# Minibinder replacements against a macro domain-containing protein

Target, a macro domain-containing protein: MNKIHYLKGDAVYPQARGNIIITHICNDIGVWGRGFVIALSARWMAPEIEFLIWRKEGNDFSLGNVQFVKVTPTITVANMIAQHDIISKNGVPPIRYEALEECLEKTAQKAVELEASIHMPRIGCGFAGGSWKTIEDIILKTIISKNIEVYVYDL

Starting minibinder: MSEEERRRLIEEANRAWREYRRSGGREAAEAIYALAEKSLARGEVILAAYFYRVARRAGVEVDERKSLAKLYAKGLSDEAPEFVRLLRR

This is the structural model for those sequences.
């Protein structure tokens, strides 16, 4: 049975062996300031630096796209652009489920390529304003369907 | 600068930062500052600003006016607002 593994811990210290992708949601305006990204920057400089460079120089810095940043020989961070802005506007939360699905499809393909497990916090549930039920269904459709191990971390 | 060279500089800075956090050593802090200076000399504005910020947090005195003068000398005055914003973040 394909399933998501729920663990206590911080996704920046993944609890698996082998190749690992740590994935998380980024906004489309280039802000790296609160939430899970603080833990990432505390451990590695590269995800934030490369995100800033991507925003400045990339032709594809937009919803639905993913940047993969190698931080160790076995760990890659996936910066997924799946939210618009950092605040709700006109009652619409930042999360963009279609963009998240595109991002997770690309992340799953990368995980197949790397033979990696995928590790994440409860993406999309904080300031992004998403429903975990909906996000979990997208994870099941995009990642679990490809027989990739997924770990979700609660602090 | 190539992506490989950028990755190597970031890895070096990250190692120095972890060493500083573990030991409080001045050499580690100065190494981050040296990487900021190297990055600026190469016109790598984002790296330079980020490394200066980390060096400042590690206790190195970072003179923004001096760093900006170097940026201007390289013809990168249009980068100054982002440089300052990132450095002060």
């Amino acid at each position: 049975m394909n399933k998501i593994h729920y663990l206590k811990g911080d996704a920046v210290y993944p609890q698996a062996r082998g190749n690992i992708i740590i994935t998380h949601i980024c906004n489309d305006i280039g802000v790296w300031g609160r939430g899970f990204v603080i833990a990432l920057s505390a451990r590695w400089m590269a995800p934030e630096i490369e995100f800033l460079i991507w925003r400045k120089e990339g032709n594809d810095f937009s919803l639905g796209n993913v940047q993969f940043v190698k931080v160790t020989p076995t760990i890659t961070v996936a910066n997924m652009i799946a939210q618009h802005d950092i605040i709700s506007k006109n009652g619409v939360p930042p999360i963009r489920y279609e963009a998240l699905e595109e991002c997770l499809e690309k992340t799953a393909q990368k995980a197949v390529e790397l033979e990696a497990s995928i590790h994440m916090p409860r993406i999309g549930c904080g300031f992004a304003g998403g429903s975990w039920k909906t996000i979990e269904d997208i994870i099941l459709k995009t990642i679990i369907s490809k027989n990739i191990e997924v770990y979700v971390y609660d602090l | 600068m190539s992506e490989e060279e950028r990755r190597r500089l970031i890895e070096e800075a990250n190692r120095a930062w972890r060493e500083y956090r573990r030991s409080g050593g001045r050499e580690a802090a100065e190494a981050i500052y040296a990487l900021a200076e190297k990055s600026l000399a190469r016109g790598e504005v984002i790296l330079a600003a980020y490394f200066y910020r980390v060096a400042r947090r590690a206790g190195v005195e970072v003179d923004e006016r001096k760093s900006l003068a170097k940026l201007y000398a390289k013809g990168l005055s249009d980068e100054a607002p982002e440089f300052v914003r990132l450095l002060r973040r």

All structures and binding changes here came from computational prediction of the interface, not from measurement.

## Trial 1

R6Y/I46W ranked far lower than the starting baseline. Binder Arg6 had formed a salt bridge with target Glu50, while binder Ile46 had packed against target Leu52, Ile53 and Lys56. The variant had no reliable pose, so lost charge and added bulk were only possible explanations.

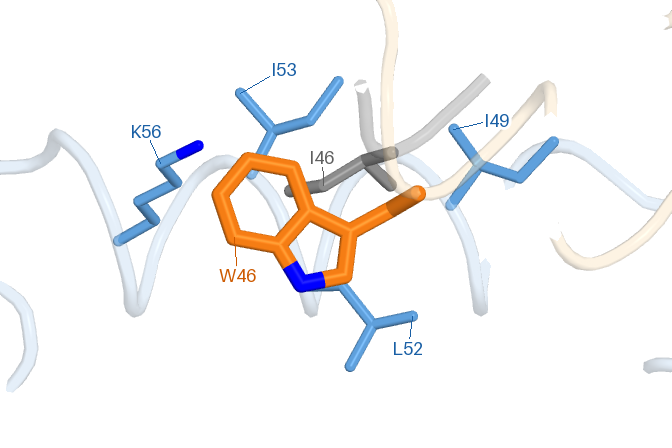
I46W overlaid on the earlier pose near target Leu52, Ile53 and Lys56, with the old side chain gray, the new one orange and target residues blue. Here and below, any dashes link polar atoms that lie close in one sampled model; the text counts only contacts that most of the models share.

## Trial 2

The calculation strongly disfavored I10V/I46M/E82L. On binder helix 1, the shorter Val10 kept target Ala46 but exchanged Ile49 for Glu50. On helix 3, Met46 kept target Leu52 but traded Ile53 and Lys56 for Arg55. Leu82 made no lasting contact. The binder shifted and lost hydrogen bonds to target Met45 and Glu48, suggesting that hydrophobic shape helped position it.

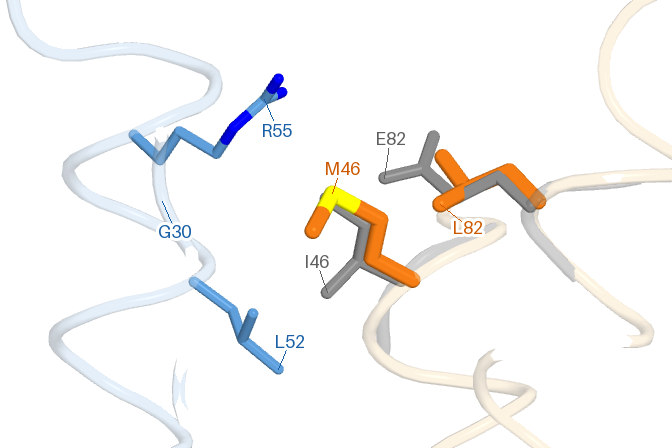
I46M/E82L with target Leu52 and Arg55, the old binder overlaid on the new pose.

## Trial 3

Predicted affinity was much lower for N14R/E82D. Binder Asn14 had hydrogen-bonded to the backbone of target Met45, whereas Glu82 had only grazed target Lys56. No dependable pose emerged; arginine may have been too long for that close backbone approach.

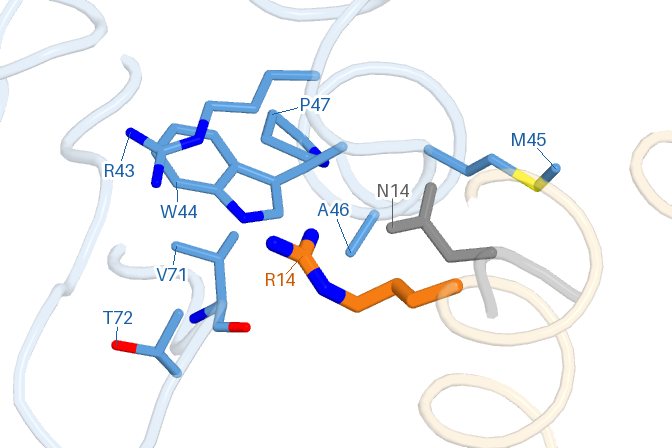
N14R overlaid on the earlier pose near target Trp44, Met45 and Ala46.

## Trial 4

R18I/I46N/E79W was predicted to be very harmful. Binder Ile18 gained packing on target Trp44, but polar Asn46 left the Leu52 and Ile53 patch, and Trp79 gave up the salt bridge to target Lys56. The pose moved, and the losses apparently outweighed the gains.

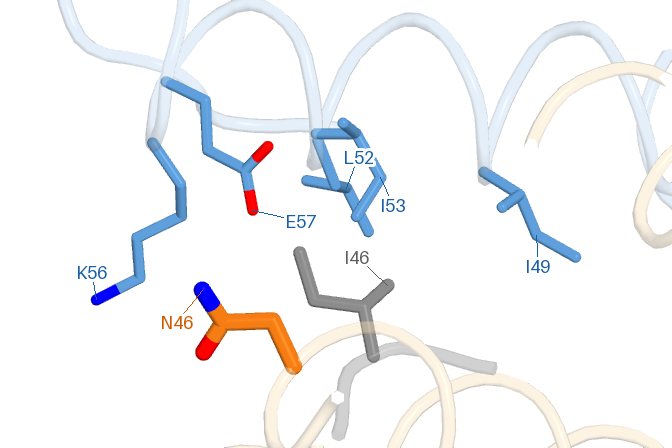
I46N with target Leu52, Ile53, Lys56 and Glu57.

## Trial 5

I10R/N14R/E82D fell far below the baseline. It repeated the replacements of trial 3 and put a charge at binder position 10, where isoleucine had rested on nonpolar target Ala46 and Ile49. The pose was again uncertain, and the effect of Arg10 could not be separated.

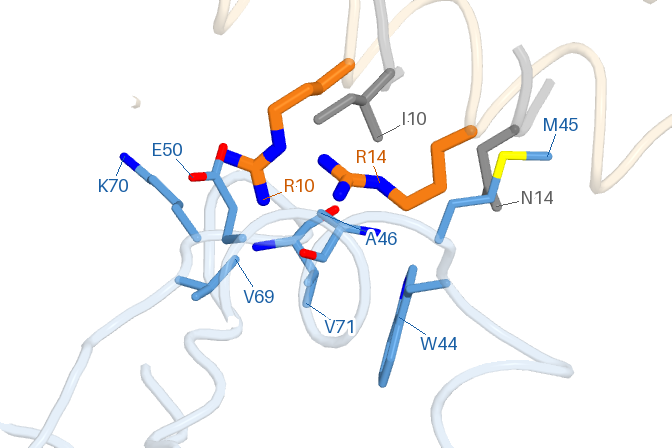
I10R/N14R overlaid on the earlier pose near target Met45, Ala46 and Glu50.

## Trial 6

R18D/Y50N was predicted to be about harmless, though the baseline stayed. Binder Tyr50 had packed on target Met45, Glu48 and Ile49 and hydrogen-bonded to Glu48; the smaller Asn50 retained only Ile49. Asp18 brushed target Arg43. New hydrogen bonds from binder Trp17 to the target Ala42 backbone and from binder Arg21 to target Tyr13 may have compensated. Binder Arg6 switched its salt bridge from target Glu50 to Glu57.

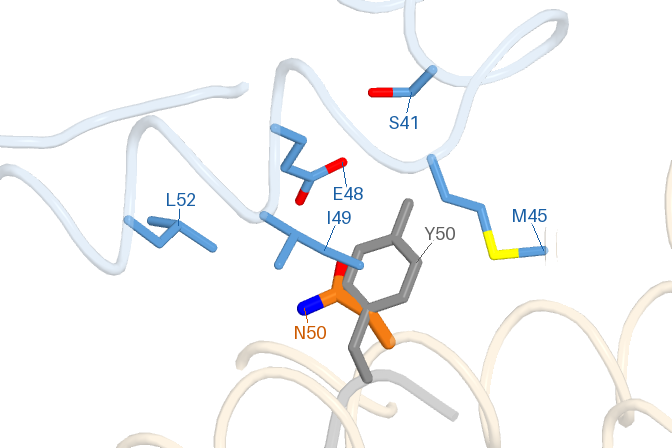
Y50N with target Met45, Glu48 and Ile49.

## Trial 7

W17Y/P81V was heavily disfavored by the calculation and could not be placed with confidence. Binder Trp17 had lain against target Met45, while Pro81 had no persistent contact. A smaller ring might have covered the methionine less well, or removing proline might have disturbed helix 5.

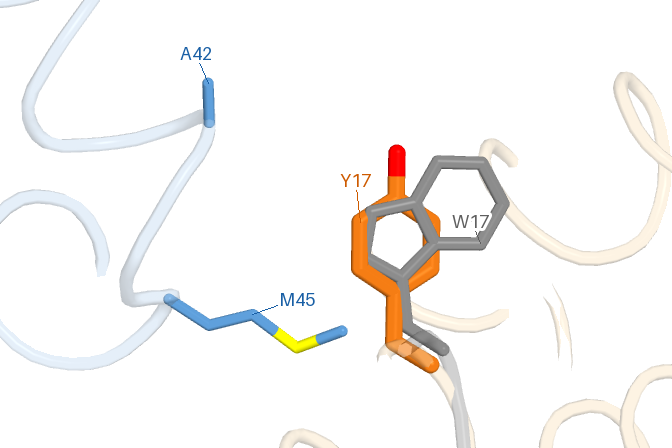
W17Y overlaid on the earlier pose beside target Ala42 and Met45.

## Trial 8

R6K/A13S/E79K ranked much lower, with no trustworthy pose. Binder Lys6 preserved the charge that had paired with target Glu50, but Ser13 added polarity where alanine had touched target Met45. Binder Lys79 reversed the charge facing target Lys56, plausibly turning attraction into repulsion.

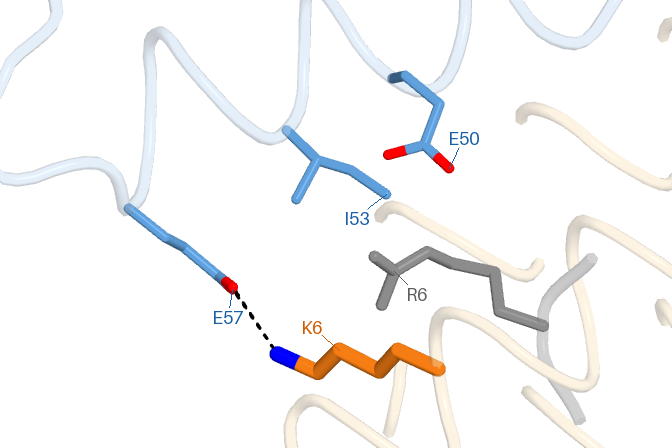
R6K with target Glu50, Ile53 and Glu57.

## Trial 9

With N14Y/I46W, predicted affinity dropped steeply. Large rings replaced both the binder amide bonded to the target Met45 backbone and the isoleucine beside target Leu52 and Ile53. Crowding was conceivable, but the pose was too uncertain to show it.

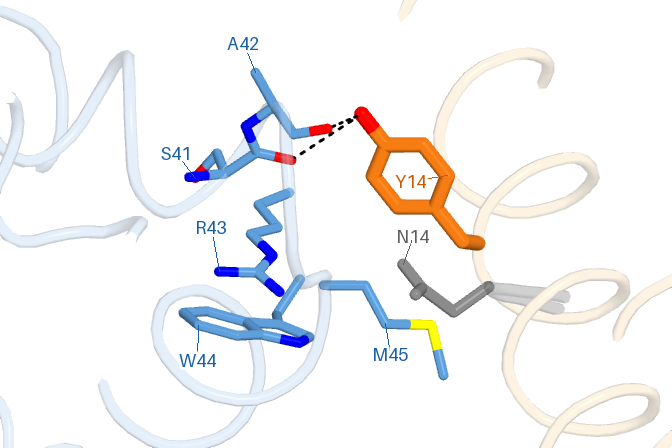
N14Y with target Arg43, Trp44 and Met45.

## Trial 10

The calculation strongly disfavored A13I/I46Q and found no convincing pose. Binder Ile13 added bulk where a methyl group had already reached target Met45, and Gln46 brought an amide to the hydrophobic Leu52 and Ile53 patch. Either could have been a mismatch.

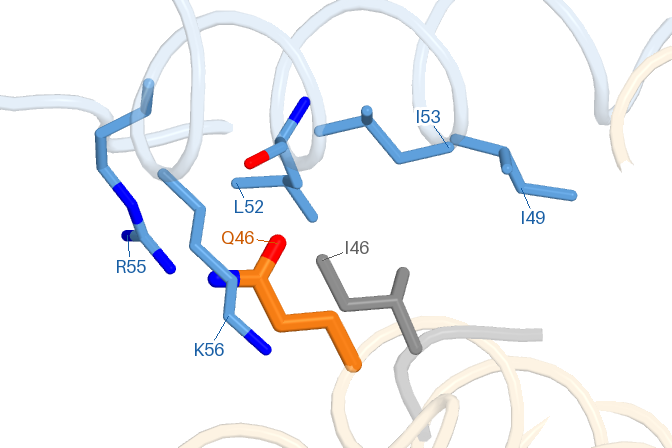
I46Q with target Leu52, Ile53 and Lys56.

## Trial 11

G25S/R57K ranked higher and became the baseline. Neither binder position, 25 in a loop or 57 in helix 3, held a steady target contact before or after. The contacts did not explain the gain.

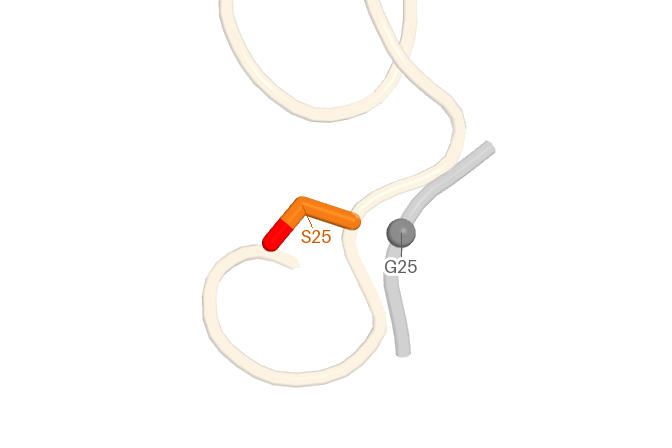
G25S, with no target residue close enough to draw.

## Trial 12

N14A/I46L/F51L was predicted to be very harmful relative to the new baseline. Binder Ala14 touched target Met45 but had no side-chain group to bond with its backbone. Leu46 retained only target Lys56, and Leu51 lost the phenylalanine's light contact with target Met45 and Ile49. Even an isomer of isoleucine did not reproduce its packing in this combination.

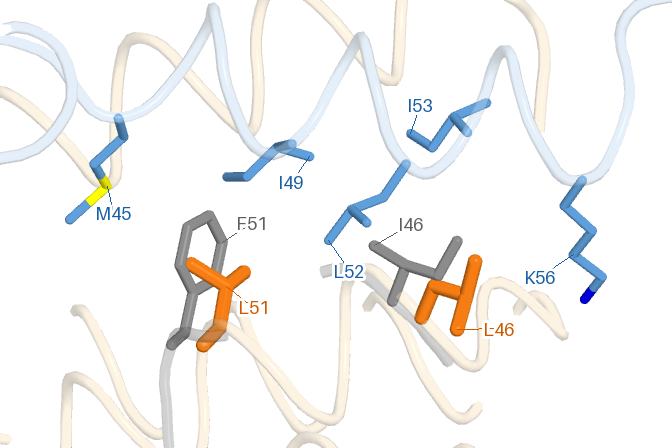
I46L/F51L with target Met45, Ile49, Leu52, Ile53 and Lys56.

## Trial 13

N14L/I46W ranked far lower and lacked a reliable pose. Binder Leu14 resembled asparagine in size but lacked the amide that had bonded to target Met45. Trp46 again brought bulk to the site facing target Leu52 and Ile53, leaving two plausible causes.

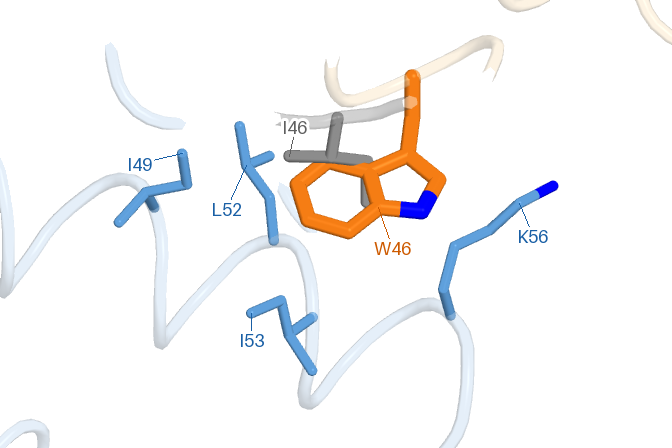
I46W with target Ile49, Leu52, Ile53 and Lys56.

## Trial 14

Predicted affinity was far lower for R6N/N14V/R89Y. The replacements removed the binder's charge opposite target Glu50, its amide at the Met45 backbone, and the terminal arginine that in this baseline hydrogen-bonded to the target Trp32 backbone. Without a credible pose, their shares remained unclear.

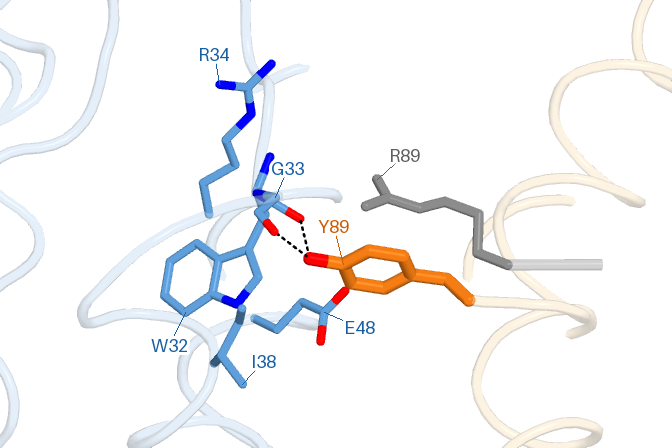
R89Y with target Trp32, Arg34 and Glu48.

## Trial 15

N14Q/Y33F/Y72R was favored by the calculation and became the baseline, retaining G25S/R57K. Binder Gln14 kept the hydrogen bond to the target Met45 backbone, added one to the Arg43 backbone and packed on Trp44. Binder positions 33 and 72 had no steady target contact before or after. The amide's longer reach was the likeliest explanation, although N14Q was never tested alone.

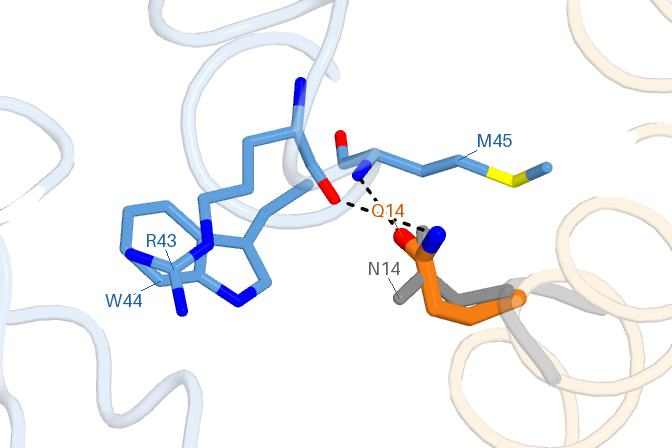
N14Q with target Arg43, Trp44 and Met45.

## Trial 16

I10R/Y50F/E82D ranked far below that baseline. Binder Arg10 gave up packing on target Met45 and Ala46 and took over the Glu50 salt bridge from binder Arg6, which turned to target Glu57. Phe50 kept the tyrosine's packing but lost its hydrogen bond to target Glu48. The shorter Asp82 lost the salt bridge that Glu82 had by then formed with target Lys56. Since trial 6 had tolerated losing the tyrosine, positions 10 and 82 seemed the likelier causes.

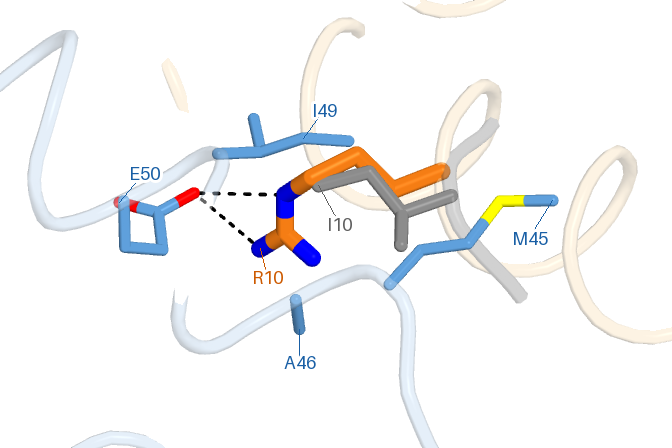
I10R with target Met45, Ala46, Ile49 and Glu50.

## The final design and what the predictions favor

The best design came from trial 15 and carried N14Q/G25S/Y33F/R57K/Y72R. It ranked higher than the start and had a confidently predicted interface.

Final sequence: MSEEERRRLIEEAQRAWREYRRSGSREAAEAIFALAEKSLARGEVILAAYFYRVARKAGVEVDERKSLAKLRAKGLSDEAPEFVRLLRR

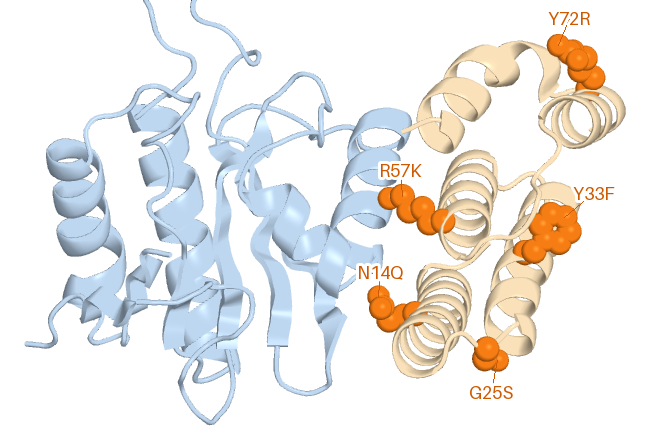
The final complex, with the target pale blue, the binder pale orange and side chains differing from the start as orange spheres.

The predictions favored a close-fitting nonpolar surface over target Met45, Ile49, Leu52 and Ile53. Binder Ile10, Ala13, Trp17, Tyr50 and Val54 surrounded Met45, while Ile46 covered Leu52 and Ile53. Every variant that changed position 10, 13, 17 or 46 ranked far lower, though always with other replacements present. Tyr50 appeared more negotiable.

At binder position 14, the predictions favored an amide able to reach the target backbone around Arg43 to Met45, with glutamine in the best design. Variants with nonpolar, aromatic or arginine side chains there were all disfavored.

Complementary charges completed the modelled interface: binder Arg6 with target Glu50, Arg53 and Arg89 with target Glu48, and Glu79 and Glu82 with target Lys56. Overall, the predictions favored keeping these pairings and avoiding polarity or extra bulk at binder positions 10, 13 and 46.